A tyrosine followed by glycine, proline and asparagine marks a loop on the ribosome maturation factor RimM of Pediococcus pentosaceus. That protein is the target here, and the binder is an 83-residue miniprotein that starts with its strands laid against this loop and the target's C-terminal tail.

Target sequence: MNYFNVAKIVNTRGLRGELKVISYTDFPEERFKSGAELQIFKTEKDEVPVQTVTVKNAKEYKGSFIVTLEGMNSINDVEKFKGMILKVEEDQLQDLEEGEFYLHQIIGLDVIENDQKIGTIKEVLSYGPNDVWVVKRPNQNDLLLPYLKDVILNVDLEQGAVQVSVPEGLD

Starting binder: MKEIELNGLRIRVVPYEFDPENPGVIARFPNVSAGAIVQVNFLKDEAYLYASDMEKVLSFLEKLSDEELKRLLRKIFEEAKRQ

Predicted structure:
């Protein structure tokens, strides 16, 4: 089971089970909506959750979020989570539209052209009419590939790879 | 594929059609050490610079105005379409 970082629990707030969290995610409103299921881990590197929890409510506050959890209405229920990490299961990411990806799904993928690894995805630039995927390569300049059907051919999240066809002259 | 030099900057024009609503070219800079492309949209008269290190790329492009770059790339694209 794969899990992705969502937030760090930095403190408790008040006496009624409020947690102050700092978001790691680009999608905090989706991750912290009421009913969202999250997993608590002692550290970022742990592979097994301590506990699964469900978000009751969340409110943005001064660049962080105040989150409450179902069934945990007292500081005594949540103080033990201070310093721990909230993550989300990979399968909760299935609701994206076709062709949409979370950035954490894409960054780090092996880039394959003609059955050869040419690099890894470093970054996605989203400030123009189409996204541009940045490929980091050993001992070469970064390769910038527009996200188009005849350039980014197939994204295989199970194998951690993306198949590409680099237009002549672009490299 | 055409390659042009301007003020020591090499510019490679890749005649590539993104989609019917965004006809254009990609310009690449082979002698710039950071990855960069310019996407030119001829219908909207717009150009978009994508770079993995924008400050480094801009230091090489400082000698061109945005209008000068658009005009040059449009001319190159028109010649490439003839081929």
């Amino acid at each position: 089971m794969n899990y992705f970082n969502v937030a760090k629990i930095v403190n408790t707030r008040g006496l009624r089970g409020e947690l102050k969290v700092i978001s790691y995610t680009d999608f905090p409103e989706e991750r912290f909506k009421s009913g969202a299921e999250l997993q608590i881990f002692k550290t970022e590197k742990d592979e097994v959750p301590v506990q699964t929890v469900t978000v009751k409510n969340a409110k943005e506050y001064k660049g962080s979020f105040i989150v409450t959890l179902e069934g945990m209405n007292s500081i005594n229920d949540v103080e033990k989570f201070k310093g721990m990490i909230l993550k989300v299961e990979e399968d909760q990411l299935q609701d994206l539209e076709e062709g949409e990806f979370y950035l954490h799904q894409i960054i780090g993928l092996d880039v394959i052209e003609n059955d050869q690894k040419i690099g890894t995805i470093k970054e996605v630039l989203s400030y123009g009419p189409n996204d541009v995927w940045v490929v980091k390569r050993p001992n070469q300049n970064d390769l910038l590939l527009p996200y188009l059907k005849d350039v980014i051919l197939n994204v295989d999240l199970e194998q951690g790879a993306v198949q590409v066809s680099v237009p002549e002259g672009l490299d | 594929m055409k390659e042009i030099e301007l003020n020591g900057l090499r510019i490679r024009v890749v005649p590539y059609e993104f989609d019917p609503e965004n006809p254009g070219v990609i310009a690449r800079f082979p002698n710039v050490s950071a990855g960069a492309i310019v996407q030119v949209n001829f219908l909207k008269d717009e150009a978009y610079l994508y770079a993995s290190d924008m400050e480094k790329v801009l230091s090489f492009l400082e000698k061109l105005s945005d209008e000068e770059l658009k005009r040059l790339l449009r001319k190159i694209f028109e010649e490439a379409k003839r081929q």

All structures and effects come from computer prediction, and none has been confirmed by experiment. Each mutant is built on and compared with the current lead, meaning the best design so far. Edits always refer to the binder.

What does G35→P + F60→E do to the starting design?

Loop residue G35 only grazes target N141, D142 and L144, and helical F60 has no lasting target contact. Predicted affinity is higher, and this mutant becomes the current lead. P35 rests against all three target residues, while E60 makes no steady contact. Proline may add surface and stiffen the loop, though neither edit is tested alone.

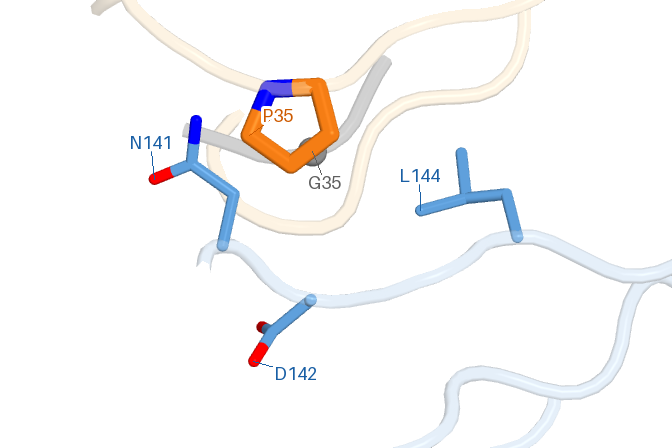
G35→P beside target N141, D142 and L144, with the old side chain gray, the new one orange and target residues blue. These views use one predicted model apiece and draw its polar contacts as dashes; only those that persist from model to model count as bonds in the text.

How does Y50→F + A51→F + S52→Y fare?

Strand residue Y50 lies against target L125, Y127 and V132 and hydrogen-bonds to the backbone of G128 and N130. A51 skims target L125, Y127 and L144, and S52 bonds to target D142. The result is a large predicted loss, and the edits are dropped. No reliable binding arrangement emerges. Removing a hydroxyl at 50 while adding two rings next door may both cost bonds and crowd the interface.

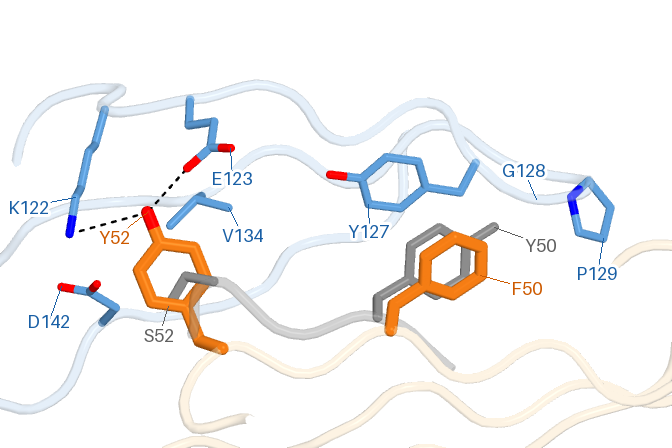
Y50→F + S52→Y near target Y127, G128, P129 and D142.

What about M1→Y + R12→L + Y50→L?

M1 and R12 both touch G169 in the target's tail, R12 also bonding to its backbone, while Y50 meets the target's Y127 loop. Predicted affinity is far lower, so the current lead stays. The mutant cannot be placed with confidence. Leucine side chains form no hydrogen bonds, which could loosen both patches at once.

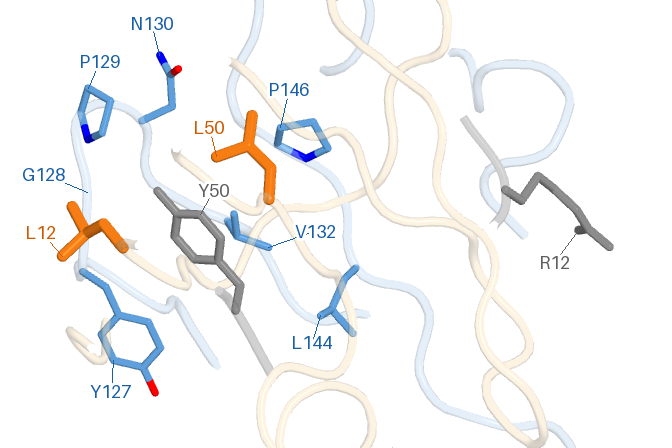
Y50→L + R12→L, overlaid on the earlier pose, with target Y127, N130 and V132.

What follows from R12→P + V14→S + I37→E?

R12 holds target G169, V14 touches target G169 and L170, and I37 covers target V132 and L144. The combination is predicted to be strongly deleterious and is set aside. With no dependable complex to inspect, the likely causes are proline disrupting a strand and polar side chains facing nonpolar surface.

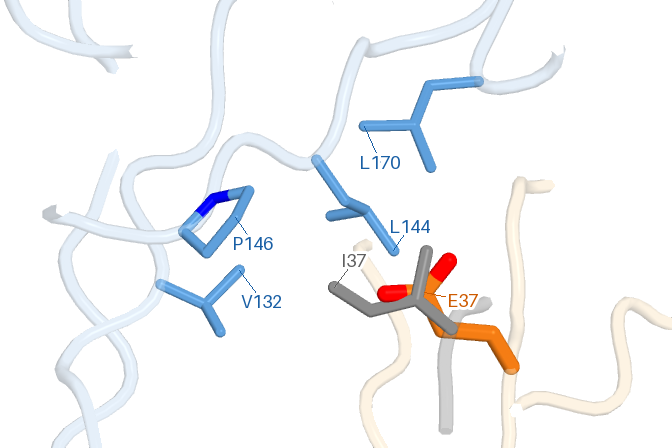
I37→E among target V132, L144, P146 and L170.

How does R28→K + S52→Y compare?

Strand residue R28 leans on target L170 and bonds to the backbone of L170 and D171, while S52 bonds to target D142. The pair is predicted to be about neutral and is not kept. The binder shifts, K28 lets go of the tail, Y52 lies against target N141 and D142, and binder S33 bonds to N141. Gains and losses may cancel.

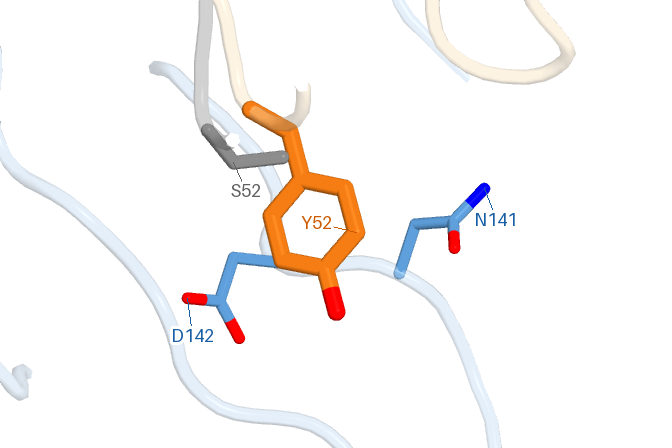
S52→Y by target N141 and D142, with the old binder overlaid on the new pose.

And E17→V + R28→K?

E17 sits near the like charge of target D150, and R28 bonds to the target's tail. Predicted affinity is essentially unchanged, and the current lead stands. V17 just reaches target L148, and K28 brushes target G169. Relief of charge repulsion may offset the lost bonds.

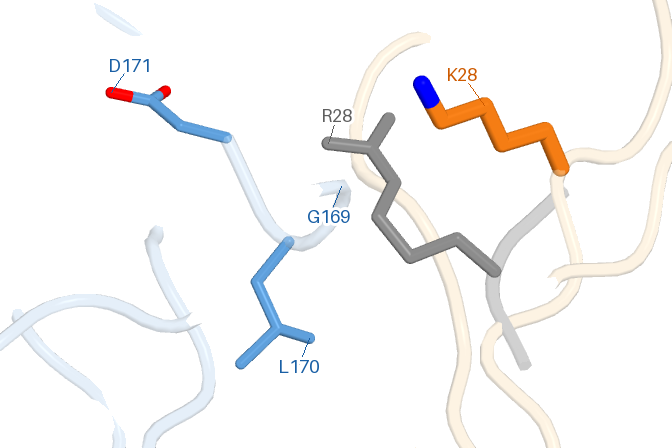
R28→K beside target G169, L170 and D171.

What comes of M1→Q + P35→N + Y50→I?

M1 touches target G169, P35 fits against target N141, D142 and L144, and Y50 bonds to the target's Y127 loop. The edits are predicted to diminish binding sharply and are discarded. No convincing placement is found. A looser loop at 35 and the loss of a polar group at 50 could each contribute.

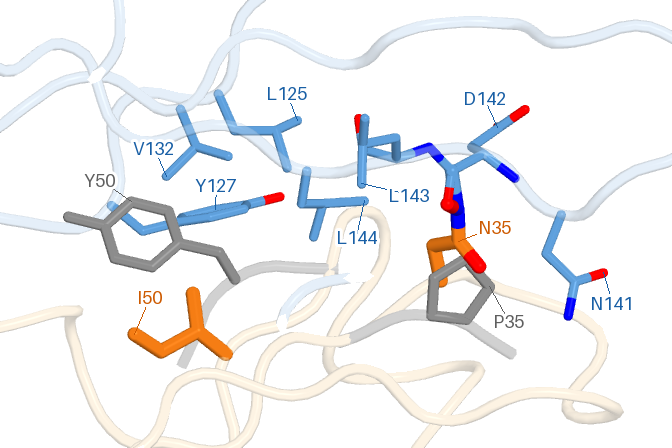
Y50→I + P35→N with target Y127, V132, N141 and L144.

Where does V14→R + Y50→S + S52→R leave the design?

V14 contacts target G169 and L170, Y50 spans target L125, Y127 and V132, and S52 bonds to target D142. Predicted affinity is much lower, and nothing carries forward. The modelled complex is too uncertain to explain this, although arginine seems ill suited to valine's small nonpolar contact.

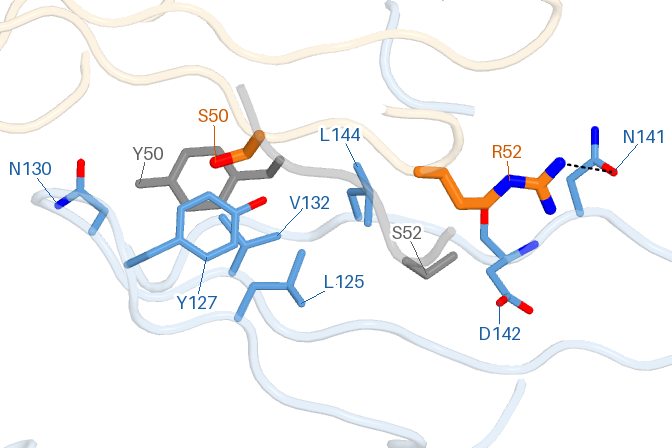
Y50→S + S52→R near target Y127, N130 and D142.

What is the effect of P15→I + R28→T?

P15, in the second strand, has no stable target contact, while R28 bonds to the backbone of target L170 and D171. This is a predicted gain, and both edits enter the current lead. I15 nestles against target L148 and P167, and T28 touches L170 without arginine's bonds. Isoleucine suits a strand and plausibly adds hydrophobic contact, but the two edits cannot be separated.

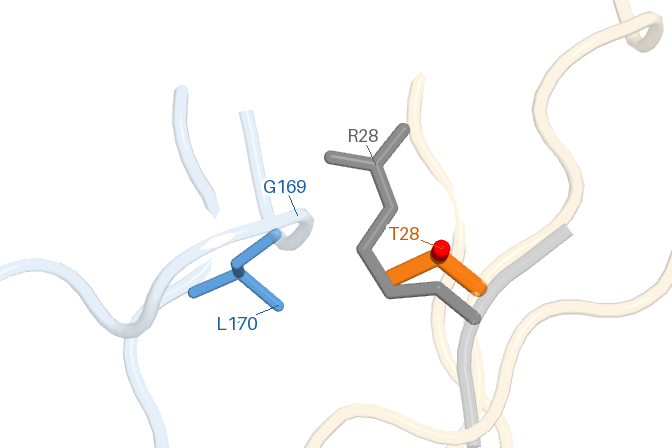
R28→T by target G169 and L170, with the old binder overlaid on the new pose.

What happens with R12→H + V14→N?

R12 touches and bonds to target G169, and V14 rests on target G169 and L170. The pair is predicted to be very harmful and is rejected. H12 keeps the backbone bond, but N14 hardly reaches the tail, and binder I15 loses target L148 and P167. A polar residue at 14 may unseat this hydrophobic stretch.

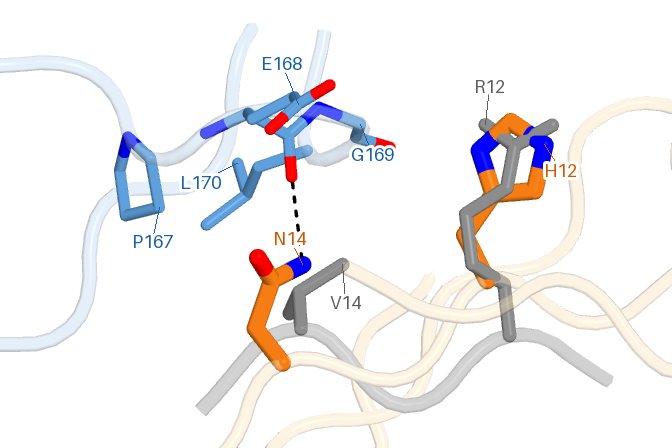
V14→N + R12→H along target P167, E168, G169 and L170.

Does G24→Q change anything?

G24, in the third strand, makes no persistent target contact. The edit is predicted to be harmless but brings no clear gain, so it is not adopted. Q24 hydrogen-bonds to target N130, while binder M1 slips off target G169. A bond that must compete with water may be worth little.

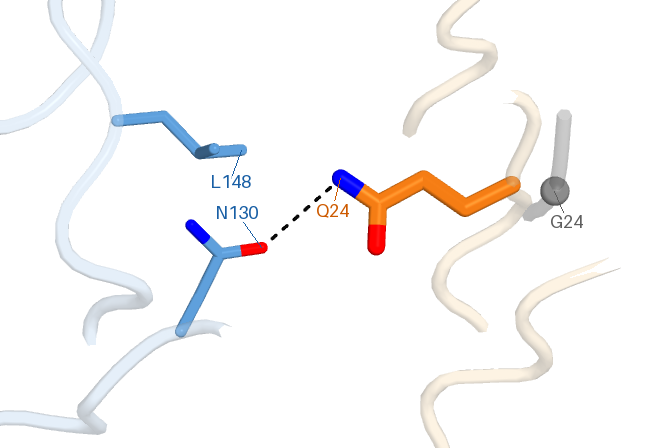
G24→Q with target N130 and L148.

What does N22→R + G24→Q + L49→F bring?

Neither N22 nor G24 steadily touches the target, and strand residue L49 grazes target Y127. The trio is predicted to boost binding and joins the current lead. F49 meets target K62, and its backbone bonds to Y127, while R22 and Q24 only brush target N130. The binder's first helix also engages, with M54 on target I22 and G63 and E55 on target K8. This wider footprint may explain the gain, though no single edit can be credited.

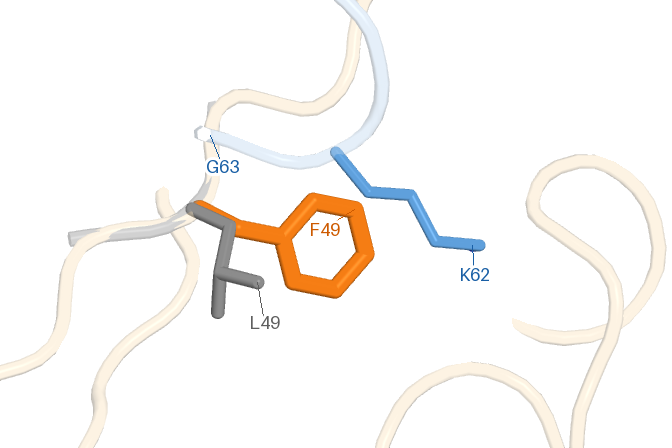
L49→F by target K62 and G63, with the old binder overlaid on the new pose.

How does M1→P + Q39→N turn out?

M1 lies on target E168 and G169, and strand residue Q39 touches and bonds to target N130. A large predicted loss rules the mutant out. P1 keeps both contacts and N39 still bonds to N130, so local changes explain little. Elsewhere, binder P35, F49 and M54 lose target L144, K62 and G63 respectively, perhaps because the binder settles differently around the shorter amide.

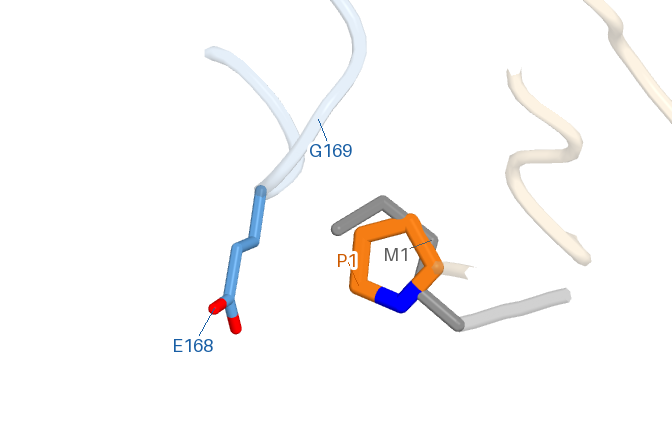
M1→P next to target E168 and G169.

What about R12→G + Q39→M?

R12 bonds to target G169, and Q39 to target N130. Predicted affinity is far lower, leaving the current lead in place. G12 loses contact, M39 touches target N130 and P146 without bonding, and binder V14 and I15 give up hydrophobic contacts. The two lost bonds may help align the sheet on the target.

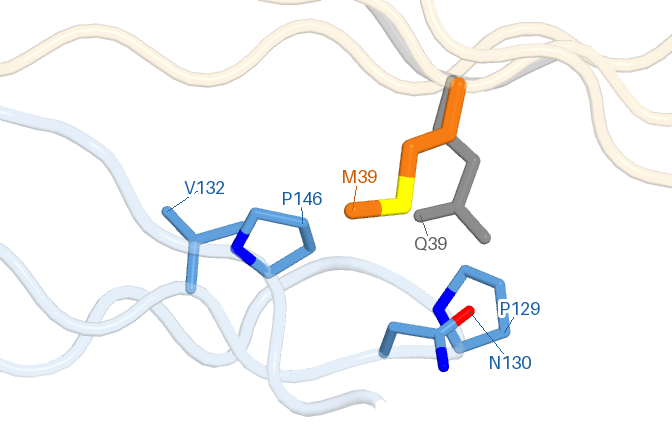
Q39→M among target P129, N130, V132 and P146.

What results from P35→Q + S52→L + L58→Y?

P35 sits against target N141, D142 and L144, S52 against D142, and helical L58 against target K20. The set is predicted to be highly deleterious and is abandoned. No trustworthy pose is obtained, but three larger side chains may overfill these contacts.

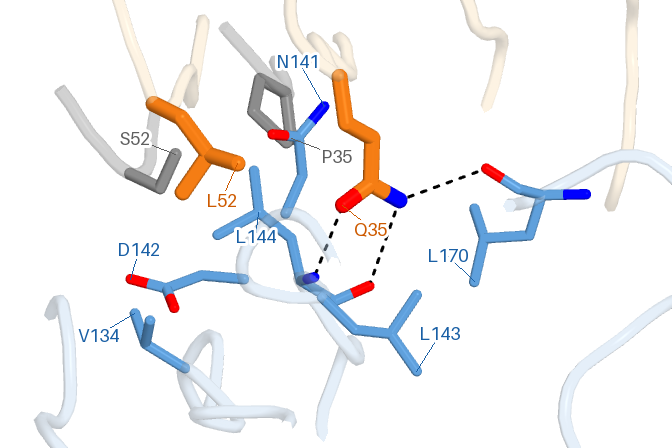
P35→Q + S52→L near target N141, D142 and L144.

What does Y50→N do by itself?

In the current lead, Y50 contacts target L125, Y127 and V132 and bonds to the backbone of N130. The edit is predicted to be beneficial and is kept. N50 bonds to the backbone of target Y127 and still touches V132, while binder Y48 gains contact with Y127. The ring is therefore dispensable, and a compact amide may let the target loop settle against Y48. Earlier losses involving position 50 all included other edits, so they cannot be pinned on it.

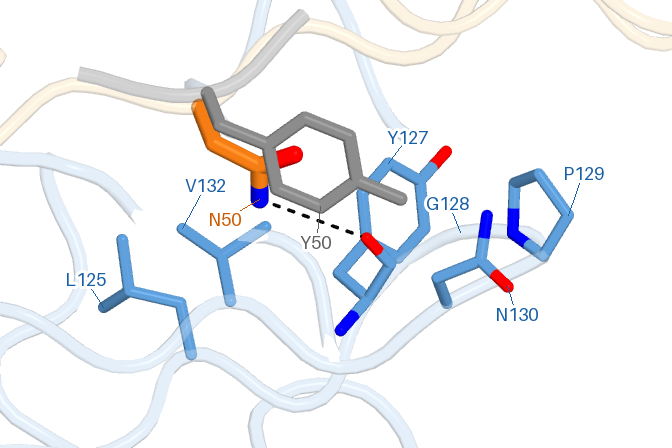
Y50→N with target L125, Y127, N130 and V132.

How does the design respond to F49→Y + M54→W?

F49 rests on target K62, and M54 on target I22 and G63. These edits are predicted to diminish binding greatly and are not retained. Y49 merely skims target Y127, and W54 has no steady partner. The added bulk probably fits this patch poorly, especially rigid tryptophan in place of flexible methionine.

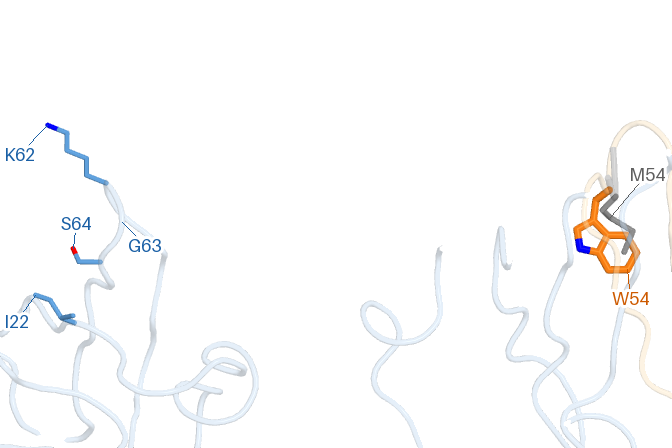
M54→W beside target I22, K62, G63 and S64.

And what of N41→L?

N41, in the fourth strand, only lightly touches target P129. Predicted affinity is much lower, and asparagine stays. The mutant has no well-defined placement, and so slight a contact does not explain the loss. The amide may support the binder's local structure.

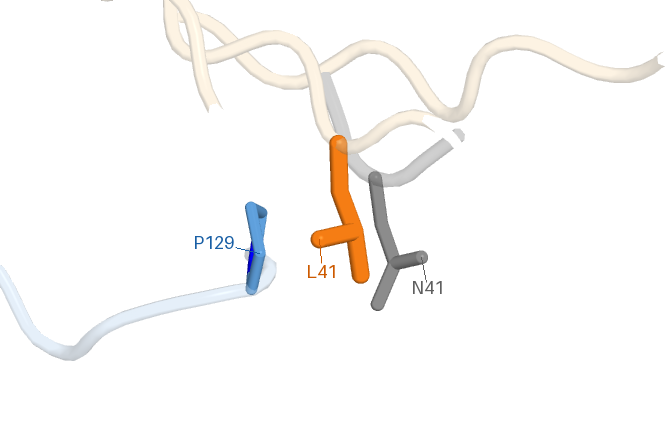
N41→L near target P129.

Which design comes out best overall?

It is the mutant that introduces Y50→N, with far higher predicted affinity than the start. In all, it carries P15→I + N22→R + G24→Q + R28→T + G35→P + L49→F + Y50→N + F60→E.

Final binder: MKEIELNGLRIRVVIYEFDPERPQVIATFPNVSAPAIVQVNFLKDEAYFNASDMEKVLSELEKLSDEELKRLLRKIFEEAKRQ

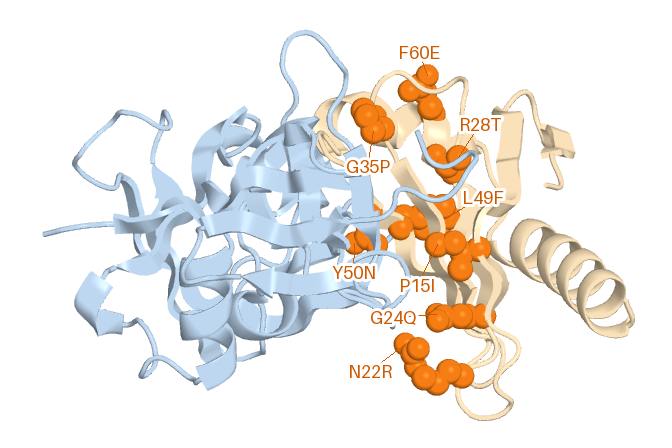
The final complex, with the target pale blue, the binder pale orange and side chains that differ from the start as orange spheres.

What does this target want from a binder?

Along the target loop from Y127 to N130, the predictions favor hydrogen-bonding side chains around an aromatic ring. Binder N50 bonds to the loop's backbone, R22, Q24 and Q39 bond to target N130, and Y48 covers target Y127, G128 and P129.

Nearby, they favor compact nonpolar residues: binder V14 and I15 against the target's tail and L148, I26 on target P146, and P35 and I37 around target L144, with R12 bonding to the tail's backbone. On the target's lysine-rich N-terminal region, binder F49, M54 and L58 supply nonpolar surface, while E55, E62 and D66 form salt bridges with target K8, K20 and K62 respectively.

The predictions disfavor leucine at binder position 41. With less certainty, because the edits come in groups, they also argue against polar or charged residues at 14 and 37, replacing R12, P35 or Q39, and extra bulk at 49 and 54.